The target was a spore cortex-lytic protein from Oscillospiraceae, or possibly one domain of it: MAATGTILTRVFTSRAQIPVAGATVAFTQRSTEGRHTLLALRVTDANGRTQPVRVGTPDPSASESSGTAEPFAVCDIWVESPGYELLVVENVQIFPNTQTLQELELIPLPEQSATLLPEDPVNVPPQNL

The starting design was a minibinder of 65 residues: MKFEVIIDLEPGSRIFLFDVEGDEATMRWQVRDKNGRPRYIEFIVSVEYLEKSPELAEDFRKARQ

Predicted starting complex, target first:
Amino acid sequence: MAATGTILTRVFTSRAQIPVAGATVAFTQRSTEGRHTLLALRVTDANGRTQPVRVGTPDPSASESSGTAEPFAVCDIWVESPGYELLVVENVQIFPNTQTLQELELIPLPEQSATLLPEDPVNVPPQNL
Amino acid sequence: MKFEVIIDLEPGSRIFLFDVEGDEATMRWQVRDKNGRPRYIEFIVSVEYLEKSPELAEDFRKARQ
Repeated sequence: MAATGTILTRVFTSRAQIPVAGATVAFTQRSTEGRHTLLALRVTDANGRTQPVRVGTPDPSASESSGTAEPFAVCDIWVESPGYELLVVENVQIFPNTQTLQELELIPLPEQSATLLPEDPVNVPPQNL
Repeated sequence: MKFEVIIDLEPGSRIFLFDVEGDEATMRWQVRDKNGRPRYIEFIVSVEYLEKSPELAEDFRKARQ
């Protein structure tokens, strides 16, 4: 990969677009084996924003010379904050020399789910979403 | 397989790093589904990123010492 683009997120809730601070945001890509590879992990600030993530992209000139070259990189975005439903946005396109701002709305969980505690990882098998 | 590092992110998000060999690790992220039940997401993460991450690096280095 010969170029870069950037991506950041703005995480909010409700129609008033109230920022969600302290949300954990993972930026991932799928490998050729189908696994998710972490590009970066960020935590949102008081304005609900993450610091930008640099993502390697195809060189802009590569799309002119190859029938197989994609003009962009692709990433998935995973957003979690306690009290909110997990949000996954797949196949976000990132272009060279371009900054992408992804606006992400979190949906509150029902009140009863807020009382669940983290479980001990030793006895819990991984689950693929 | 045993876990090697547990990282509690604020506000209470929990990350497990294990199988740290060579230049990669497996990250397991505990999240909640629509019903509030715990779900686990697995990512592969480079050791290089773990060593440089503001969110993860301190806990990762301590666990490896």

The site centred on the target's strands, where Ala26, Leu38, Leu41, Trp78 and Leu86 offered nonpolar surface among polar residues such as Thr24, Arg35 and Glu80. The binder met this surface mainly with its own strands and also reached a proline-rich stretch near the target's C terminus. None of these binders was made or assayed, so every structure and every effect on binding is a prediction. Each mutant was built from, and compared with, the best design up to that point, called the parent.

The double mutant S13D/I44P gave a large predicted loss. Binder Ser13 had hydrogen-bonded to target Glu80, whereas aspartate, which shares that residue's charge, found no stable partner. Binder Ile44 had rested against target Arg35 and formed backbone hydrogen bonds with target His36 and Leu38. Proline, lacking an amide hydrogen, kept only the bond to Leu38, and the binder shifted. Charge repulsion and broken strand pairing were both plausible causes, but their shares could not be separated.

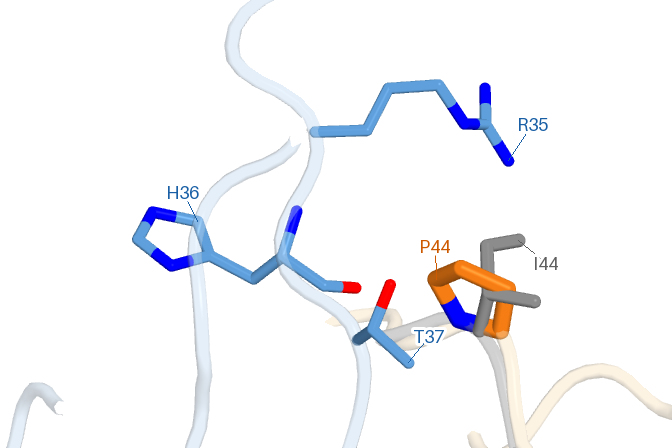
The I44P change beside target Arg35, His36 and Thr37, with the old side chain in gray, the new one in orange and target residues in blue. The close-ups each come from a single predicted structure, whose polar contacts are dashed; a bond that most other predictions lack is treated as absent in the text.

R39K/E42Y left predicted binding about the same, and the parent was kept. Lysine gave up binder Arg39's hydrogen bond to target Gln127 and its contact with target Leu129. Binder Glu42 had lain against target Pro126, while the tyrosine only grazed target His36. These contacts with the target's tail therefore appeared dispensable.

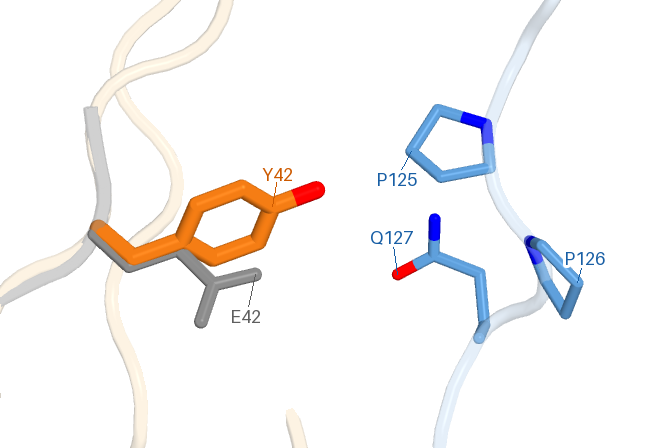
The E42Y change with target Pro125, Pro126 and Gln127.

P11S was predicted to improve binding, and this mutant became the parent. In a binder loop, Pro11 had touched target Gly22 and Pro82. Serine retained Gly22, reached target Val43 and hydrogen-bonded to target Thr24, and elsewhere binder Glu55 settled against target Arg42. The benefit could have come from the new hydroxyl or from freeing the loop of proline's rigid ring.

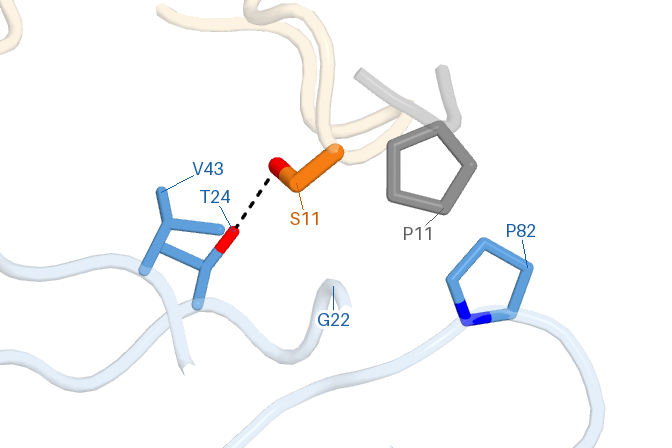
The P11S change with target Gly22, Thr24, Val43 and Pro82.

With I44L, the prediction hardly moved, and the change was not adopted. Leucine reproduced both the contact with target Arg35 and the backbone bonds to target His36 and Leu38, although binder Val31 and Lys34 lost contacts elsewhere. Strand pairing uses main-chain atoms, which probably explains why a similar side chain served equally well.

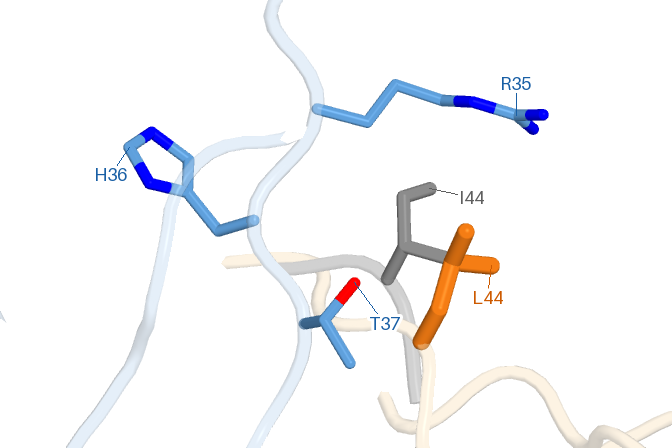
The I44L change with target Arg35, His36 and Thr37.

R32L/E42K was also predicted to be neutral and was set aside. In this parent, binder Arg32 only skimmed target Leu86 and Leu109, and leucine stayed in faint contact with Leu86. Binder position 42 brushed target His36 with either charge. The binder moved and lost some contacts at its Ser11 and Ser13, but the replaced side chains had apparently contributed little.

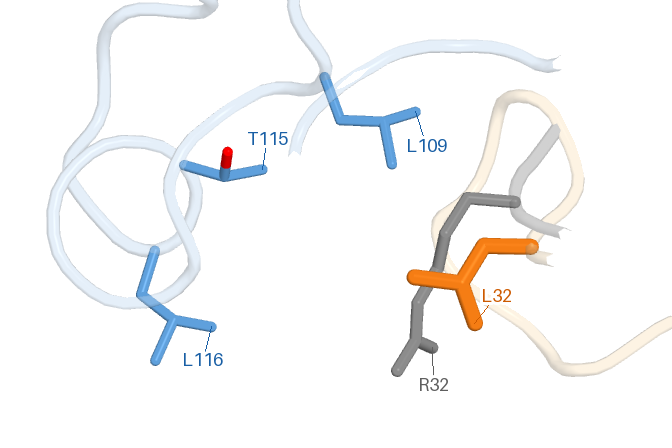
The R32L change with target Leu109, Thr115 and Leu116.

M27Q brought a predicted loss. Met27, on the binder's third strand, had lain against target Leu38, and glutamine made no lasting contact. The binder shifted, giving up contacts at its Ser11, Ser13 and Lys34. Glutamine is close to methionine in length, so the likely difficulty was a polar amide facing a leucine that could offer it no side-chain hydrogen bond.

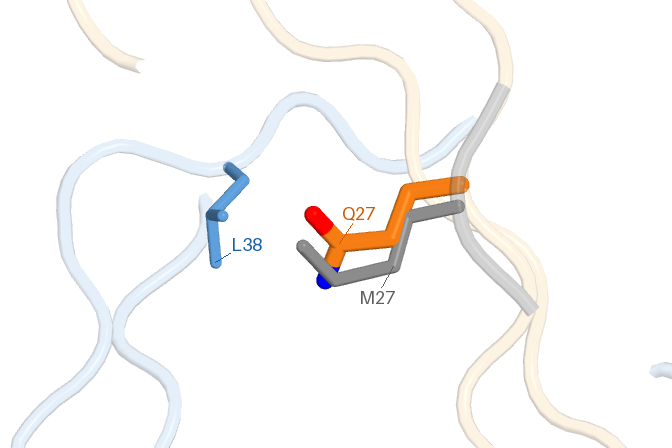
The M27Q change with target Leu38.

The loop change N35M was predicted to impair binding. Local contacts did not explain this, since asparagine had merely brushed target Ser113 and methionine did the same to target Gln112. The binder as a whole moved, however. Its Ser11 and Ser13 lost their hydrogen bonds to target Thr24, and new contacts, including a salt bridge from binder Arg14 to target Glu80, apparently did not compensate.

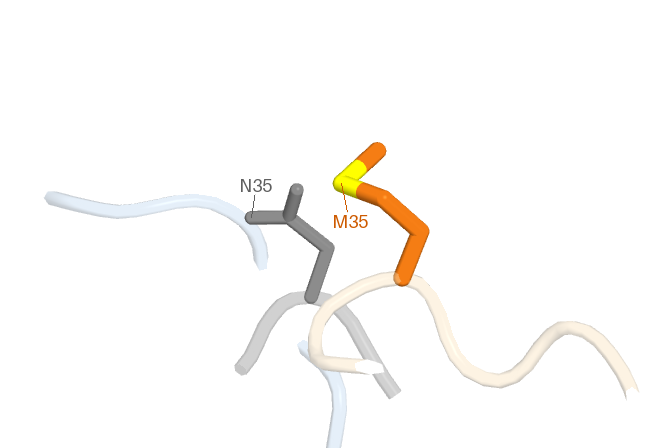
The N35M change, with no target residue near enough to be drawn.

For Y49P, the predicted loss was large. Tyr49, in the binder's helix, had leaned on target Ala40 and hydrogen-bonded to the backbone of target Leu41. The mutant could not be placed reliably on the target, so no new contacts could be read. Proline removed both ring and hydroxyl and may also have distorted the helix.

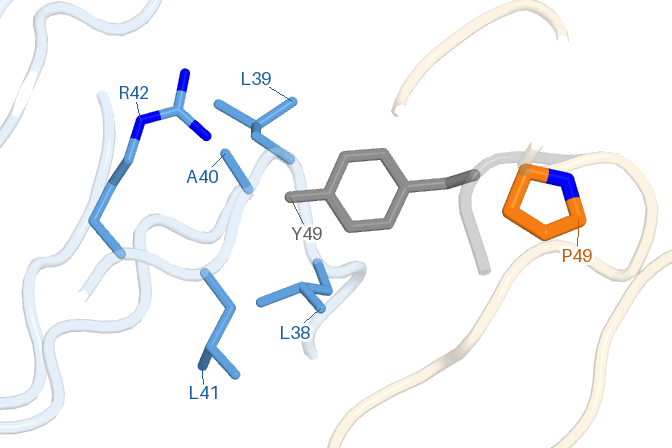
The Y49P mutant laid onto the parent's pose, with target Leu38, Leu39, Ala40, Leu41 and Arg42.

M27V/V31I, a pair of changes in the third strand, produced a predicted loss. Isoleucine preserved binder Val31's contacts with target Glu80 and Leu86. Valine at binder position 27 scarcely reached target Leu38, and binder Glu55 no longer rested against target Arg42. The contacts suggested that valine, though nonpolar, was too short to replace methionine, but neither change was tried alone.

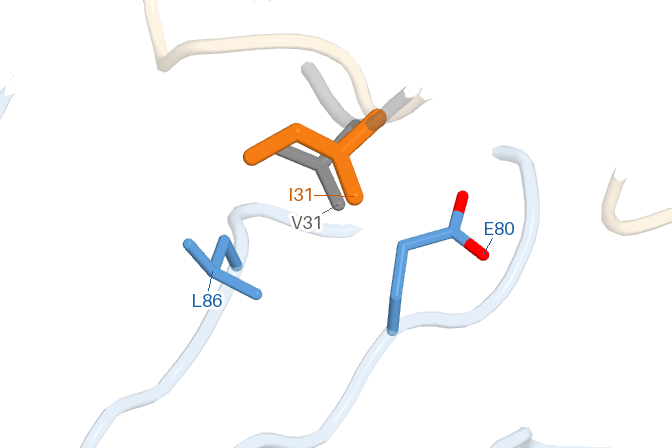
The V31I change with target Glu80 and Leu86.

Y40R/E42P was predicted to impair binding severely. Little direct contact was at stake: binder Tyr40 had grazed target Pro121, arginine found no partner, and binder position 42 remained just within reach of target His36. Yet the binder shifted, breaking the hydrogen bonds from its serines to target Thr24 and Glu80. Proline may have deformed the fourth strand, although removing the tyrosine could also have mattered.

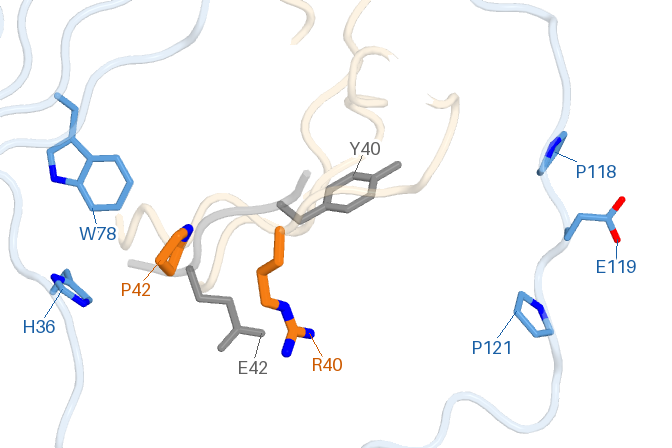
The Y40R/E42P changes with target His36, Trp78, Pro118, Glu119 and Pro121.

F18Y/Y49F likewise gave a large predicted loss. Binder position 18 had no steady hold on the target with either residue. Phenylalanine at binder position 49 lay against target Leu38 and Ala40 but lacked tyrosine's hydrogen bond to the backbone of target Leu41. That missing bond was an attractive explanation, though the added hydroxyl at position 18 might have disturbed the binder's own fold.

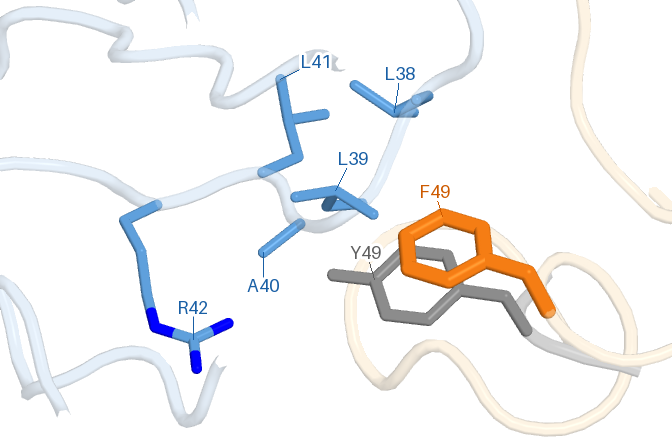
The Y49F change with target Leu38, Leu39, Ala40, Leu41 and Arg42.

Q30V/E55L yielded a predicted gain, and both changes joined P11S in the new parent. Binder Gln30 had made no stable contact, whereas valine, a good strand former, met target Pro118. Binder Leu55 gave up glutamate's salt bridge to target Arg42 but spread across target Leu41, Arg42 and Val43. In addition, binder Met27, Trp29 and Arg32 gained contacts with target Leu41, Val79 and Leu109, respectively. Broader nonpolar contact probably outweighed the lost ion pair, although the gain could be credited only to the two changes together.

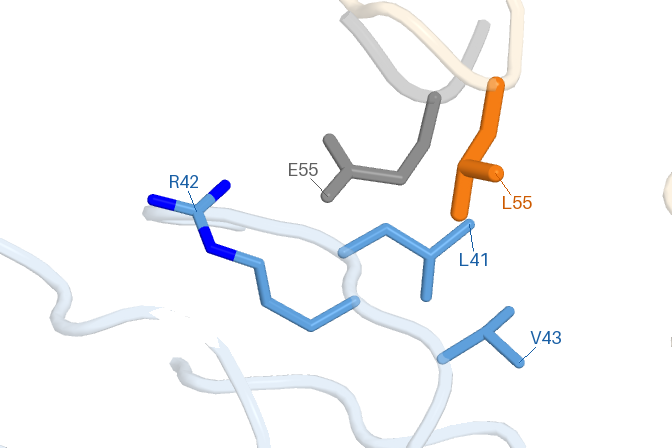
The E55L change with target Leu41, Arg42 and Val43.

Against this parent, M27F/L55E showed a large predicted loss. Binder Met27 had spanned target Leu38 and Leu41, and phenylalanine held neither. The restored glutamate at binder position 55 only grazed target Arg42, and binder Tyr49 came away from target Leu38. A rigid ring may have fitted poorly where flexible methionine had lain, but both changes stripped contact from the same patch.

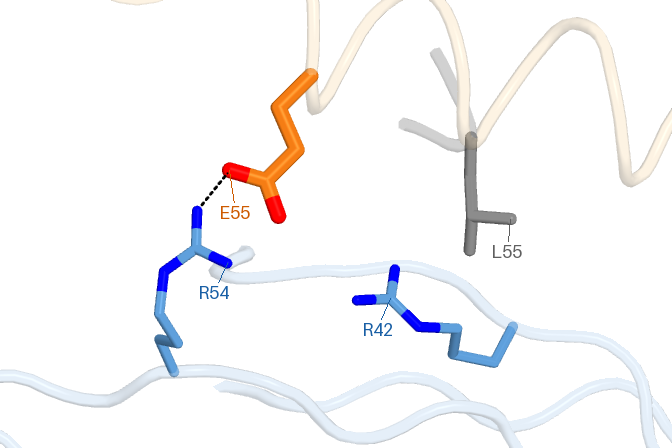
The L55E change with target Arg42 and Arg54, the parent binder laid onto the mutant's pose.

L17I made no appreciable difference to predicted binding, so the parent stood. Neither leucine nor isoleucine at this position in the binder's second strand engaged the target, and the exchange preserved size and hydrophobicity.

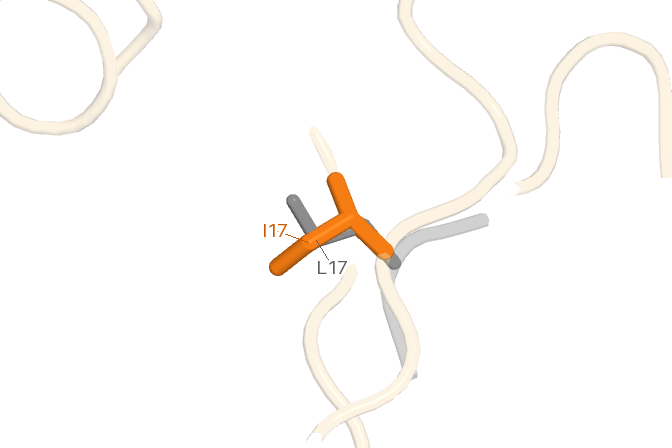
The L17I change, with no target residue within drawing distance.

S11V came out about level with the parent in predicted binding and was not carried forward. Valine lost the hydrogen bond to target Thr24, kept the contact with target Val43 and added one with target Gly22. The hydroxyl thus seemed unnecessary. Either nonpolar contact replaced it, or the earlier gain had owed more to removing proline.

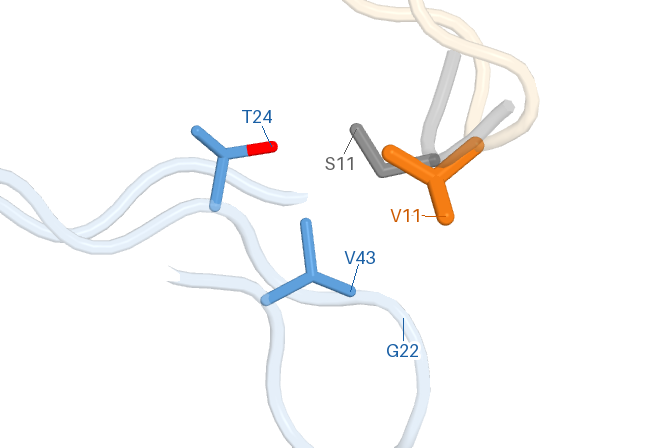
The S11V change with target Gly22, Thr24 and Val43.

M27Q, repeated in the parent carrying Val30 and Leu55, was predicted to impair binding greatly. Glutamine made only glancing contact with target Leu38 and Leu41, and the binder slid, losing its serines' hydrogen bonds to target Thr24. The penalty was heavier than before, perhaps because methionine now belonged to a more extensive nonpolar cluster.

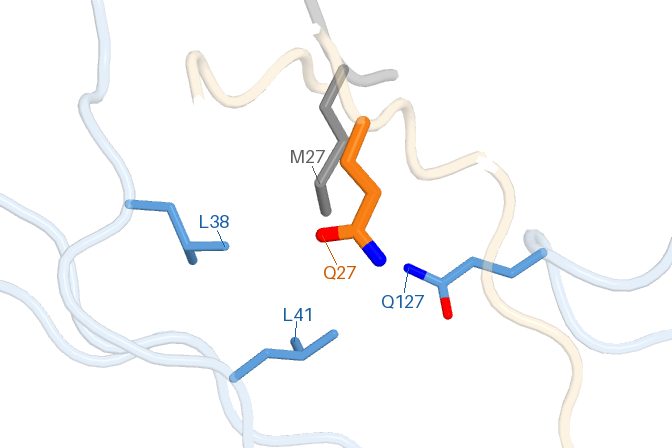
The M27Q change with target Leu38, Leu41 and Gln127.

Y49L/L56G led to a large predicted loss. Leucine at binder position 49 still met target Leu38 but lost target Ala40 and the hydrogen bond to the backbone of target Leu41. Glycine had no side chain to replace binder Leu56 against that same Leu41, and the binder shifted. Uncovering this part of the target was a likely cause, to which either change could have contributed.

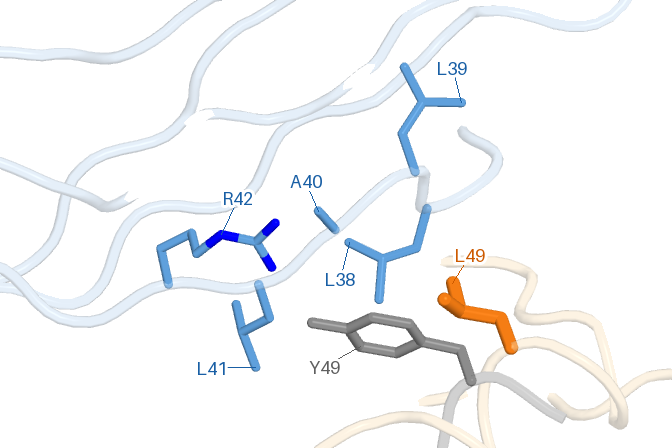
The Y49L change with target Leu38, Leu39, Ala40, Leu41 and Arg42.

With M27R/G36D, binding was predicted to be severely impaired. In the parent, binder Met27 covered target Leu38 and Leu41, while binder Gly36 lightly touched target Leu109. The mutant had no trustworthy bound arrangement. A charge facing leucines would be costly, in keeping with the other losses at position 27, but aspartate might also have strained a backbone shape suited to glycine.

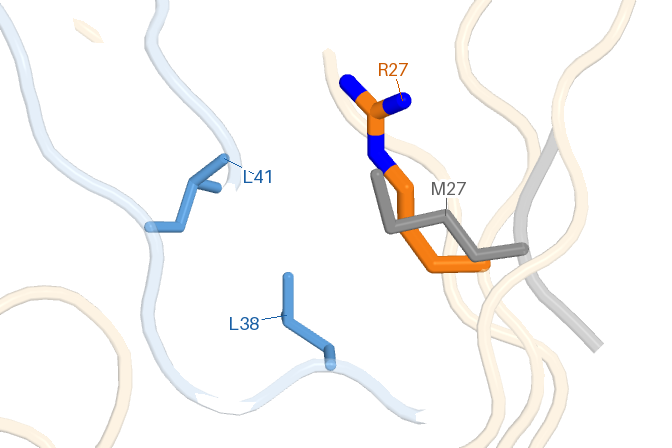
The M27R change with target Leu38 and Leu41.

R32S/E42I resulted in a predicted loss. In this parent, binder Arg32 formed a backbone hydrogen bond with target Leu86 and lay against target Leu109, while binder Glu42 made a salt bridge with target Arg35. Serine and isoleucine kept only marginal contacts. Both positions had tolerated other changes earlier, when these interactions were absent, so the difference may have reflected the new parent as well as the particular replacements.

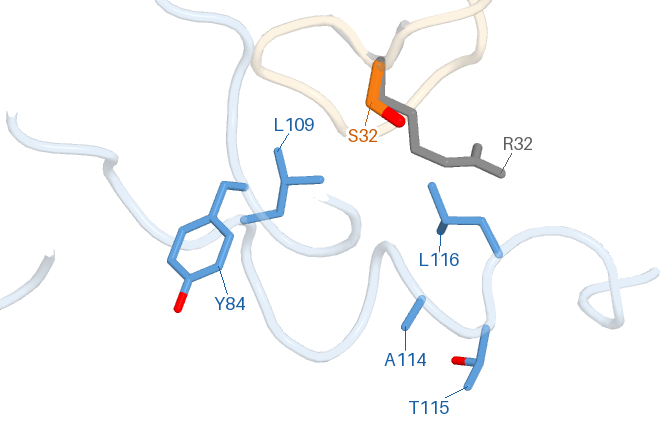
The R32S change with target Tyr84, Leu109, Ala114, Thr115 and Leu116.

The best design overall was P11S/Q30V/E55L, a predicted gain over the starting design with a confidently modelled interface: MKFEVIIDLESGSRIFLFDVEGDEATMRWVVRDKNGRPRYIEFIVSVEYLEKSPLLAEDFRKARQ

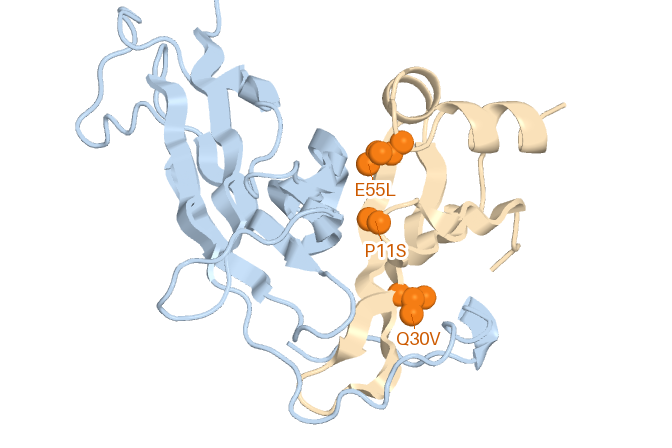
The whole final complex, with the target in pale blue, the binder in pale orange and the side chains changed by P11S/Q30V/E55L as orange spheres.

Taken together, the predictions favored a binder that covered the target strand from Leu38 to Val43 with nonpolar side chains. Binder position 27 was best served by long, flexible methionine, and every mutant with a polar, charged, short or aromatic residue there fared worse, although only glutamine was tried alone. Binder position 49 favored tyrosine, which supplied both a ring and a hydrogen bond to the backbone of target Leu41. Leucines at binder positions 55 and 56 completed the patch, and binder Val30, introduced together with Leu55, met target Pro118.

The modelled interface also rested on backbone pairing between binder position 44 and target His36 and Leu38, for which isoleucine or leucine served. The aromatic binder residues Trp29 and Phe43 covered target Ala26 and Trp78, and binder Ile41 met target Trp78 and Leu86, but none of these was varied. Binder position 11 accepted serine or valine, with binder Ser13 nearby hydrogen-bonding to target Thr24 and Glu80. The predictions argued against proline at binder positions 11, 42, 44 and 49, and against an acid facing target Glu80, with the evidence at positions 13, 42 and 44 coming from double mutants. They also favored retaining binder Asn35, and keeping binder Arg32 and Glu42 once these had engaged the target.